# Nanobody variants against a Paramecium glutaredoxin domain-containing protein

The starting design is a 124-residue nanobody that sits against the C-terminal helices and a neighbouring strand of its target, a glutaredoxin domain-containing protein from Paramecium.

Target sequence: MQVLTPADLKSDKKVILYGATHCPYCSKAKALLTSLNVEFEYRGTDVSAQFEKEREALGKHLEYETIPMIFVNNQFIGGNSDLHELHEKGGLLPLLK

Starting nanobody: EVQLLESGGGEVQPGGSLRLSCAASGFAISDYIMSWYRQAPGKQREWVSMISSDGRTYYAESVKGRFTISRDNAKNTLYLQMSSLRAEDTAVYYCAKLDMYMSRYGKLQTELVWGQGTLVTVKP

Backbone model:
Amino acid sequence: MQVLTPADLKSDKKVILYGATHCPYCSKAKALLTSLNVEFEYRGTDVSAQFEKEREALGKHLEYETIPMIFVNNQFIGGNSDLHELHEKGGLLPLLK
Amino acid sequence: EVQLLESGGGEVQPGGSLRLSCAASGFAISDYIMSWYRQAPGKQREWVSMISSDGRTYYAESVKGRFTISRDNAKNTLYLQMSSLRAEDTAVYYCAKLDMYMSRYGKLQTELVWGQGTLVTVKP
């Protein structure tokens, strides 16, 4: 299945994170999710041509060109700062339950 | 019009208890994430506790075991039961409603709608 929009996302995890190995904000986002015991599917765009194609298509649709790109239940959250803000406002964990 | 009206603040001795109330109007509190924040003199406003629309509760580490968030959906009122109060709990306490919506670009956006606050003073 081709991934063009957030509705196309498929995972057995509620959180999908597109990122890359040498991306400090990707590391920070993963660290937050891990500290909260939140399972996520990591999609490394630097090690998968398919995941980079997905990131690029999603980015075009969302008008969002940076990593990490973070989705919760197929809803686009944004990047690392958006994830942290959502958590600080008490909205992250309720979305996962 | 969305309104949040906190009450129940006052002065209390260390170790004492208070129950804060937040009467909501213009929306059903059962449909939203509702929370308590507090702001001590000279400090930034900080999160205290939250109840999700499905009733699950969460607490800041500093208040776990001492504070209990609850709600009465029929009265459309949020509560914070505070016990074992300490001087460091002195603050203005705010009720907040978390609004979530999708931007025109499909990104989840959030906003907090605040009440006016109620002062809790724990004597030294």

All structures and changes in binding described here come from computation, not experiment. Numbering is sequential along each chain and follows no antibody scheme.

The nanobody's Ile33 in CDR1 and Met50, Ser52, Arg56 and Tyr58 in CDR2 cover the target between Gly90 and Lys97. Framework Tyr37 hydrogen-bonds to the backbone of target Glu88. CDR3 surrounds target Lys89 and reaches the strand from Phe76 to Gly78, while its Lys107 forms a salt bridge with target Asp82. Each step modifies the best design so far, called the incumbent.

## Step 1. Positions 110 and 111

Judged against the incumbent, changing threonine 110 to lysine and glutamate 111 to aspartate confers greatly diminished predicted binding. In CDR3, Thr110 hydrogen-bonds to target Lys89 through both backbone and side chain, whereas Glu111 only grazes it. The variant cannot be placed reliably. Repulsion between lysines is plausible, but neither substitution is isolated.

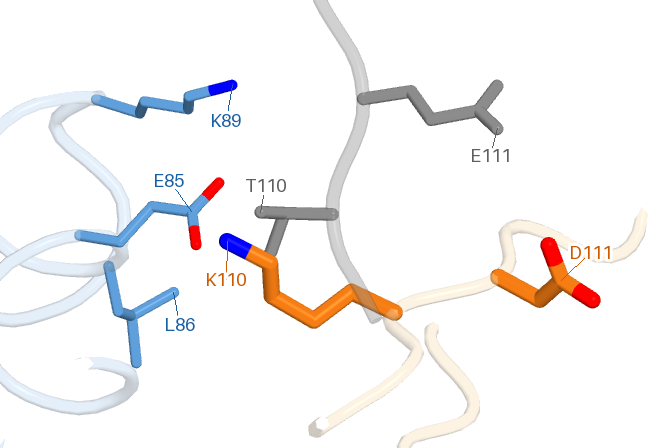
Threonine 110 to lysine and glutamate 111 to aspartate, with old side chains gray, new ones orange, and target Glu85, Leu86 and Lys89 blue. Each close-up shows one of several predicted models, with close polar atoms joined by dashes; the description keeps to bonds found in a majority of the models.

## Step 2. Position 108

Relative to the incumbent, the leucine 108 to glycine variant is expected to bind far worse. Leu108 in CDR3 pairs its backbone with that of target Phe76 and rests against Ile77 and Leu86. No dependable complex emerges; glycine presumably removes the hydrophobic packing and loosens the paired backbone.

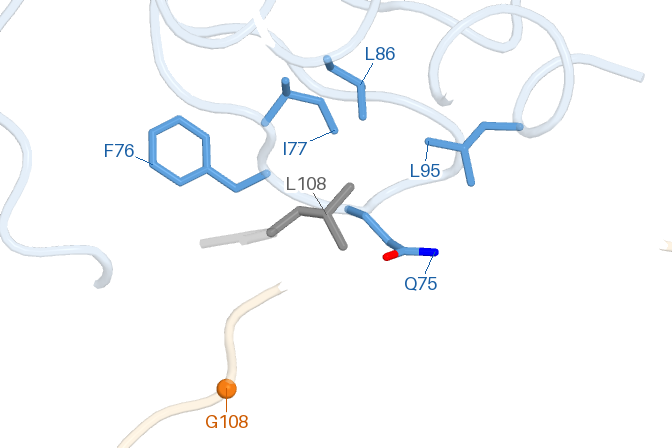
Leucine 108 to glycine, overlaid on the earlier pose, with target Phe76, Ile77 and Leu86.

## Step 3. Positions 98 and 106

Our model suggests that changing leucine 98 to aspartate and glycine 106 to tyrosine severely hinders recognition. Within CDR3, Leu98 lies against target Lys89, and Gly106 skims target Leu62 and Phe76. The variant's placement is uncertain, and either a partly buried charge or crowding by the ring could be responsible.

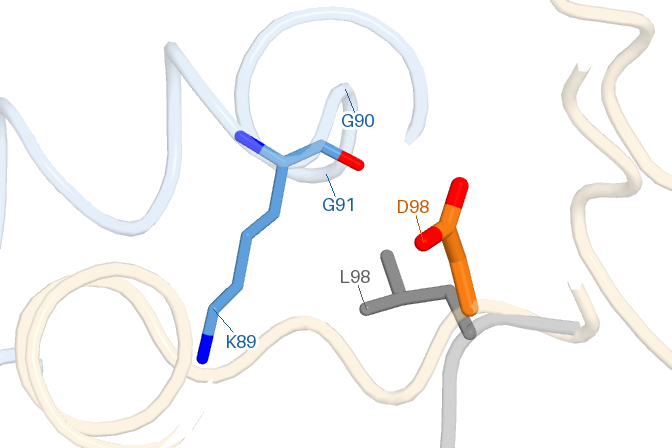
Leucine 98 to aspartate, overlaid on the earlier pose, with target Lys89, Gly90 and Gly91.

## Step 4. Position 52

Judged against the incumbent, changing serine 52 to phenylalanine confers much weaker predicted binding. The small CDR2 serine sits against target Pro94, where a bulky ring may not fit, although the variant yields no trustworthy structure to confirm this.

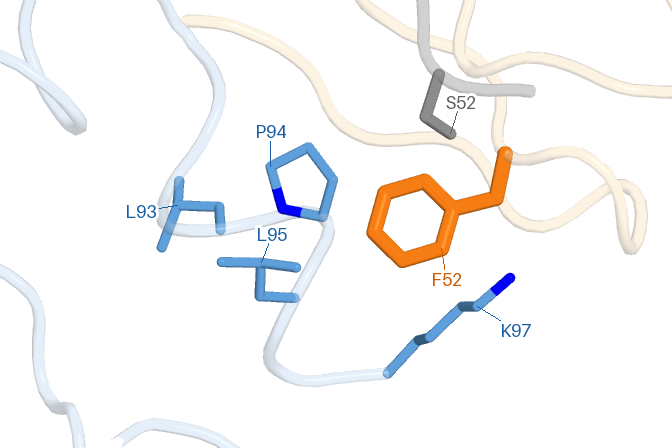
Serine 52 to phenylalanine, with target Pro94 and Lys97.

## Step 5. Position 100

Relative to the incumbent, the methionine 100 to alanine variant is predicted to bind far worse. Met100 in CDR3 contacts target Leu95. The new arrangement is unresolved, but alanine is probably too short to reach this hydrophobic surface.

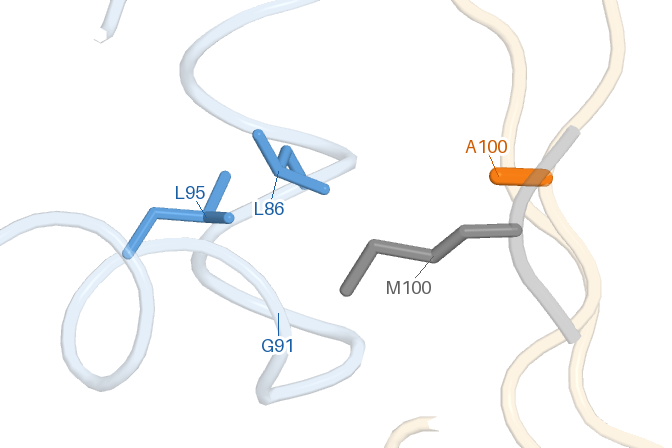
Methionine 100 to alanine, with target Leu86, Gly91 and Leu95.

## Step 6. Positions 50 and 108

Our model suggests that changing methionine 50 to phenylalanine and leucine 108 to tyrosine strongly hinders recognition. Met50 covers target Gly90 and Pro94, while Leu108 meets target Ile77 and Leu86. Either site may be too tight for a rigid ring; with two substitutions and no reliable complex, the cause remains open.

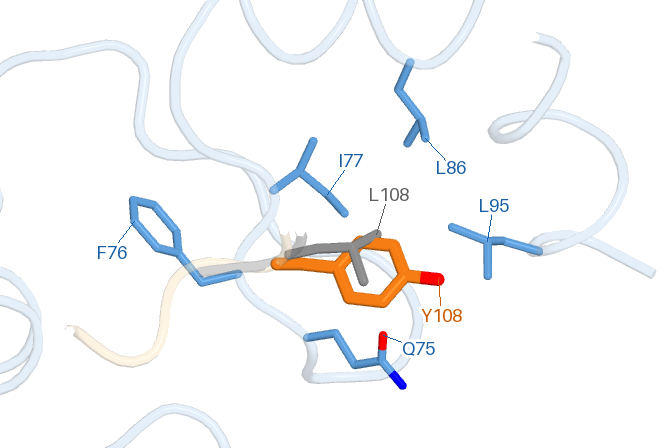
Leucine 108 to tyrosine, with target Phe76, Ile77 and Leu86.

## Step 7. Position 52

Judged against the incumbent, changing serine 52 to aspartate confers improved predicted binding. Both residues lean on target Pro94, so direct contacts do not explain the gain. The compact carboxylate may benefit from the positive charge of nearby target Lys97. Asp52 is carried forward.

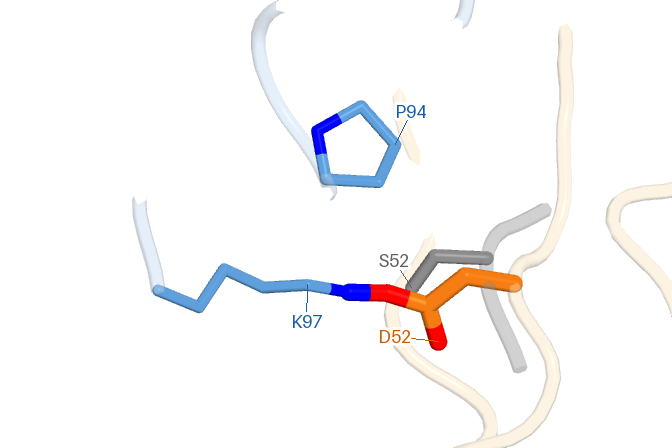
Serine 52 to aspartate, with target Pro94 and Lys97.

## Step 8. Position 58

Relative to the incumbent, the tyrosine 58 to phenylalanine variant is expected to bind worse. Tyr58 now touches target Leu93 and Lys97, whereas phenylalanine keeps only Leu93. The hydroxyl may help engage the lysine, and a new contact between nanobody Met100 and target Gly91 does not appear to compensate. Tyr58 stays.

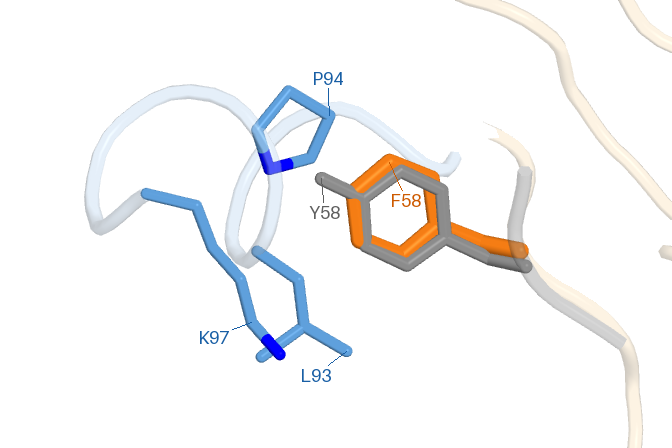
Tyrosine 58 to phenylalanine, with target Leu93, Pro94 and Lys97.

## Step 9. Position 108

Our model suggests that changing leucine 108 to tyrosine alone severely hinders recognition. Leucine's fit against target Ile77 and Leu86 gives way to an undefined binding mode, perhaps because the ring obstructs backbone pairing with target Phe76. This substitution could suffice to explain step 6.

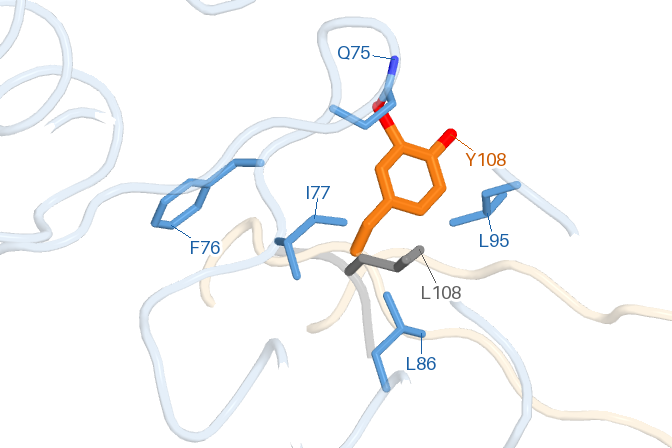
Leucine 108 to tyrosine, with target Phe76, Ile77 and Leu86.

## Step 10. Position 108

Judged against the incumbent, changing leucine 108 to arginine confers sharply diminished predicted binding. The variant has no credible placement, but arginine would bring a charge to hydrophobic target Ile77 and Leu86. Together with glycine and tyrosine, it points to a need for a medium-sized aliphatic side chain.

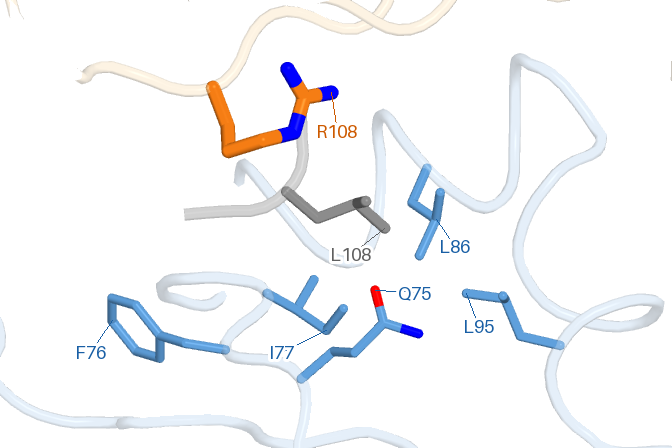
Leucine 108 to arginine, overlaid on the earlier pose, with target Phe76, Ile77 and Leu86.

## Step 11. Position 52

Relative to the incumbent, the aspartate 52 to asparagine variant is predicted to bind far worse. Aspartate rests on target Pro94; its neutral counterpart leaves the complex ill-defined. Lost attraction to target Lys97 may contribute, but neutral serine supports a defined interface, so charge alone cannot explain the size of the drop.

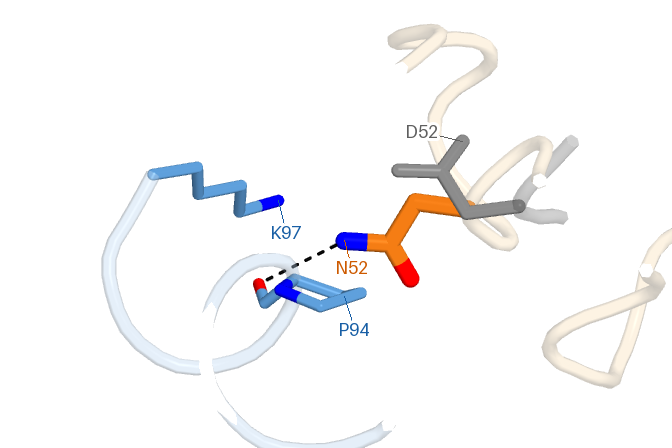
Aspartate 52 to asparagine, with target Pro94 and Lys97.

## Step 12. Position 100

Our model suggests that changing methionine 100 to leucine hinders recognition. In this incumbent, Met100 brushes target Leu86, Gly91 and Leu95. Leucine brushes only the two leucines, and nanobody Tyr37 loses a hydrogen bond to the backbone of target Lys89. The branched side chain may shift how the nanobody sits.

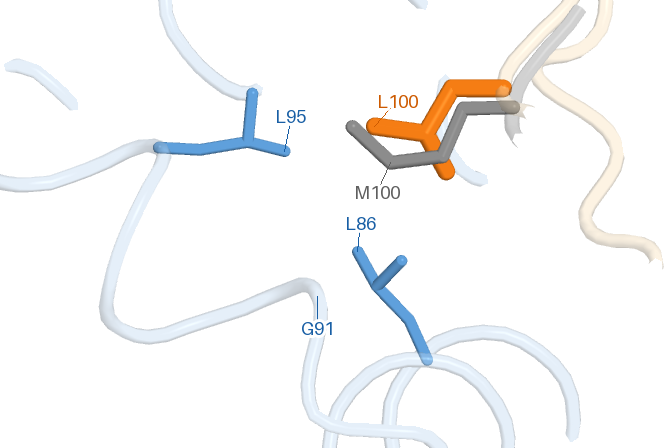
Methionine 100 to leucine, with target Leu86, Gly91 and Leu95.

## Step 13. Position 56

Judged against the incumbent, changing arginine 56 to glutamine confers improved predicted binding. Arg56 lies against target Lys97, bringing two positive charges together. Glutamine scarcely reaches the lysine, so relief of repulsion apparently outweighs the lost packing. Gln56 joins Asp52 in the incumbent.

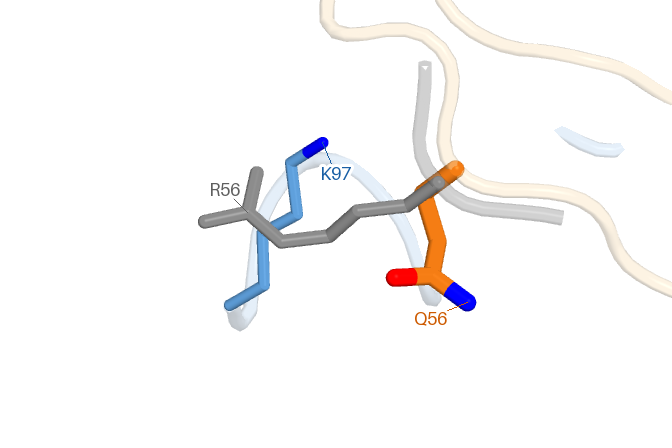
Arginine 56 to glutamine, with target Lys97.

## Step 14. Position 110

Relative to the incumbent, the threonine 110 to tyrosine variant is expected to bind far worse. Thr110 hydrogen-bonds to target Lys89, and its replacement gives no reliable structure. Tyrosine also has a hydroxyl, but probably holds it too far from the backbone to preserve that geometry.

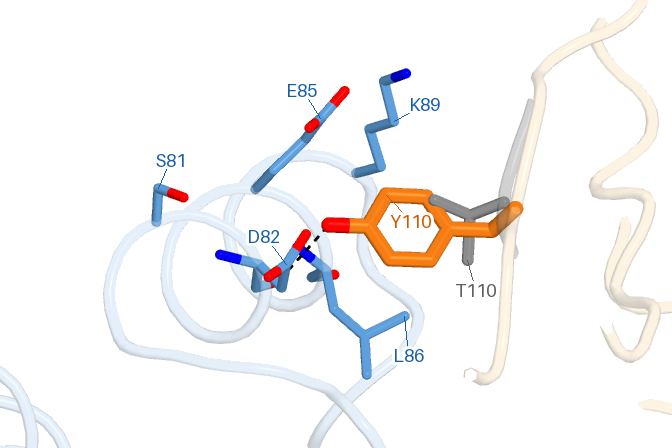
Threonine 110 to tyrosine, with target Asp82, Glu85, Leu86 and Lys89.

## Step 15. Position 33

Our model suggests that changing isoleucine 33 to valine hinders recognition. Both side chains meet target Pro94, but nanobody Tyr58 loses its own contact with that proline. Removing one carbon may loosen the cluster around the ring, and Ile33 is retained.

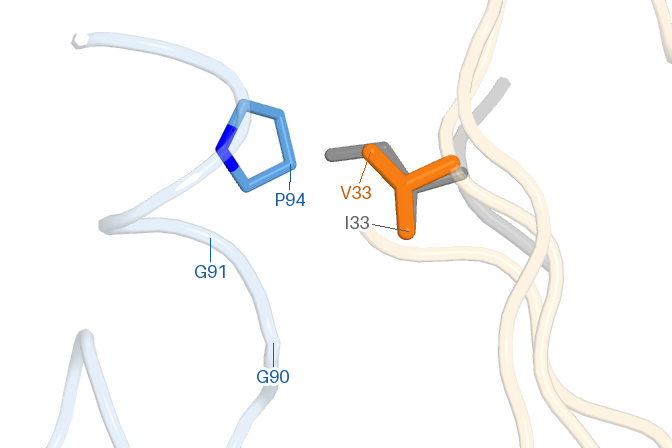
Isoleucine 33 to valine, with target Gly90, Gly91 and Pro94.

## Step 16. Positions 54 and 105

Judged against the incumbent, changing aspartate 54 to glutamate and tyrosine 105 to isoleucine confers diminished predicted binding. In CDR2, Glu54 keeps aspartate's salt bridge to target Lys97 but loses its packing there. In CDR3, Tyr105 rests on target Glu63, whereas isoleucine only grazes Leu62 and Glu63. Either loss could matter.

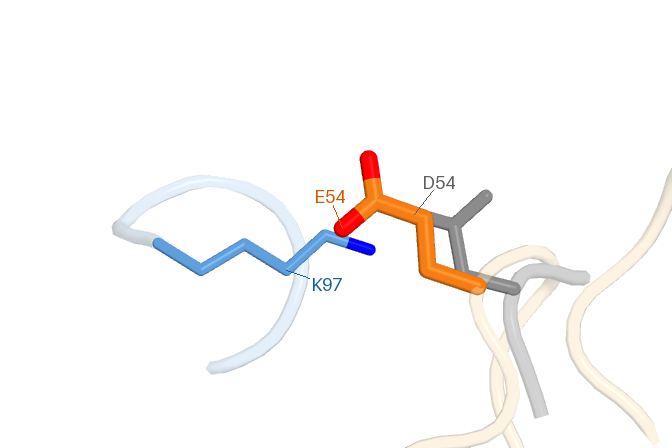
Aspartate 54 to glutamate, with target Lys97.

## Step 17. Positions 50 and 105

Relative to the incumbent, the variant combining methionine 50 to isoleucine and tyrosine 105 to leucine is predicted to bind far better. Ile50 keeps contact with target Gly90 but gives up Pro94, and Leu105 preserves the contact with target Glu63.

In the framework, Tyr37 gains packing against target Lys89, while Trp47 gains a hydrogen bond to the backbone of target His87 and a contact with Glu88. Nanobody Lys107 leaves target Gly78. The shorter side chains may let the framework settle closer, though neither can be credited alone. Both are carried forward.

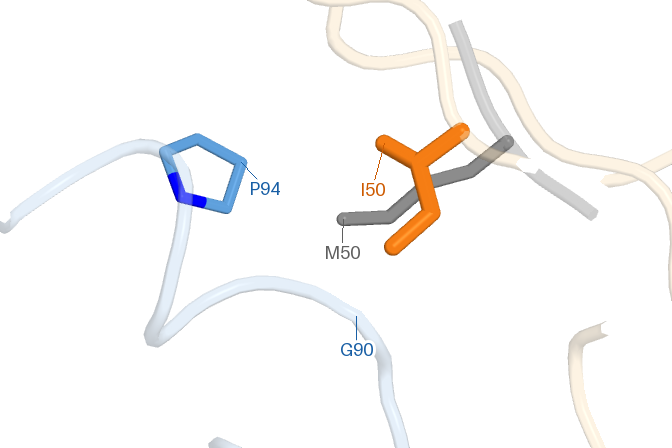
Methionine 50 to isoleucine, with target Gly90 and Pro94.

## Step 18. Position 100

Our model suggests that changing methionine 100 to phenylalanine hinders recognition. The ring retains contact with target Leu95 and adds Gly91, but nanobody Asp52, Leu98 and Leu108 lose their packing against target Pro94, Lys89 and Leu86, respectively. Its bulk may wedge the surfaces apart, and Met100 stays.

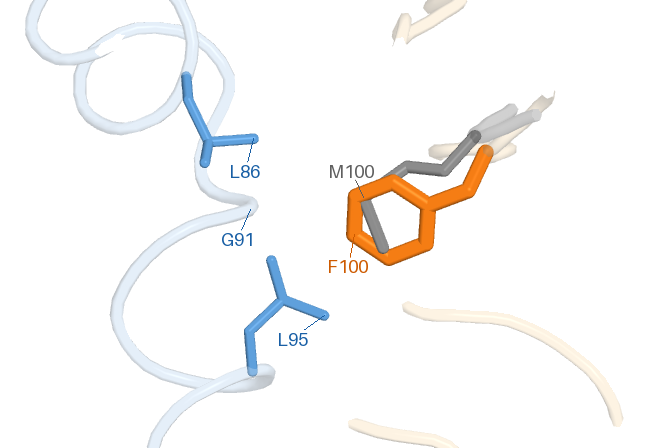
Methionine 100 to phenylalanine, with target Leu86, Gly91 and Leu95.

## Final design and target preferences

The best design comes from step 17 and carries Ile50, Asp52, Gln56 and Leu105. It is predicted to bind far better than the starting design, with a confidently modelled interface.

Final nanobody: EVQLLESGGGEVQPGGSLRLSCAASGFAISDYIMSWYRQAPGKQREWVSIIDSDGQTYYAESVKGRFTISRDNAKNTLYLQMSSLRAEDTAVYYCAKLDMYMSRLGKLQTELVWGQGTLVTVKP

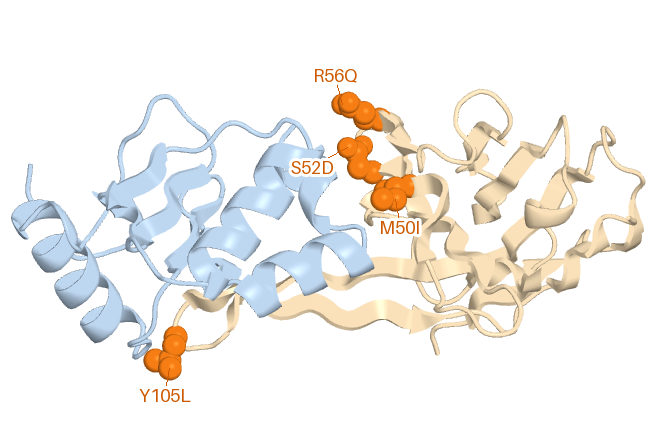
The final complex, with the target pale blue, the nanobody pale orange and side chains that differ from the start as orange spheres.

In CDR3, the predictions favor leucine at 108 beside the target's strand, flexible methionine at 100 against target Leu95, and a small hydrogen-bonding threonine at 110 beside target Lys89. Nanobody Leu98 and Leu112 also flank that lysine, and Lys107, never varied, pairs with target Asp82. Isoleucine at 50 and leucine at 105 are favored as a pair, accompanied by hydrogen bonds from framework Tyr37 and Trp47 to the target backbone.

Around target Pro94, the predictions favor isoleucine at nanobody position 33 and tyrosine at 58. Near target Lys97, they favor neutral glutamine at 56 and aspartates at 52 and 54, both of which form salt bridges with it in the final design. They disfavor arginine at 56, phenylalanine or asparagine at 52, tyrosine at 110, shortened, branched or aromatic replacements at 100, and glycine, aromatic bulk or positive charge at 108.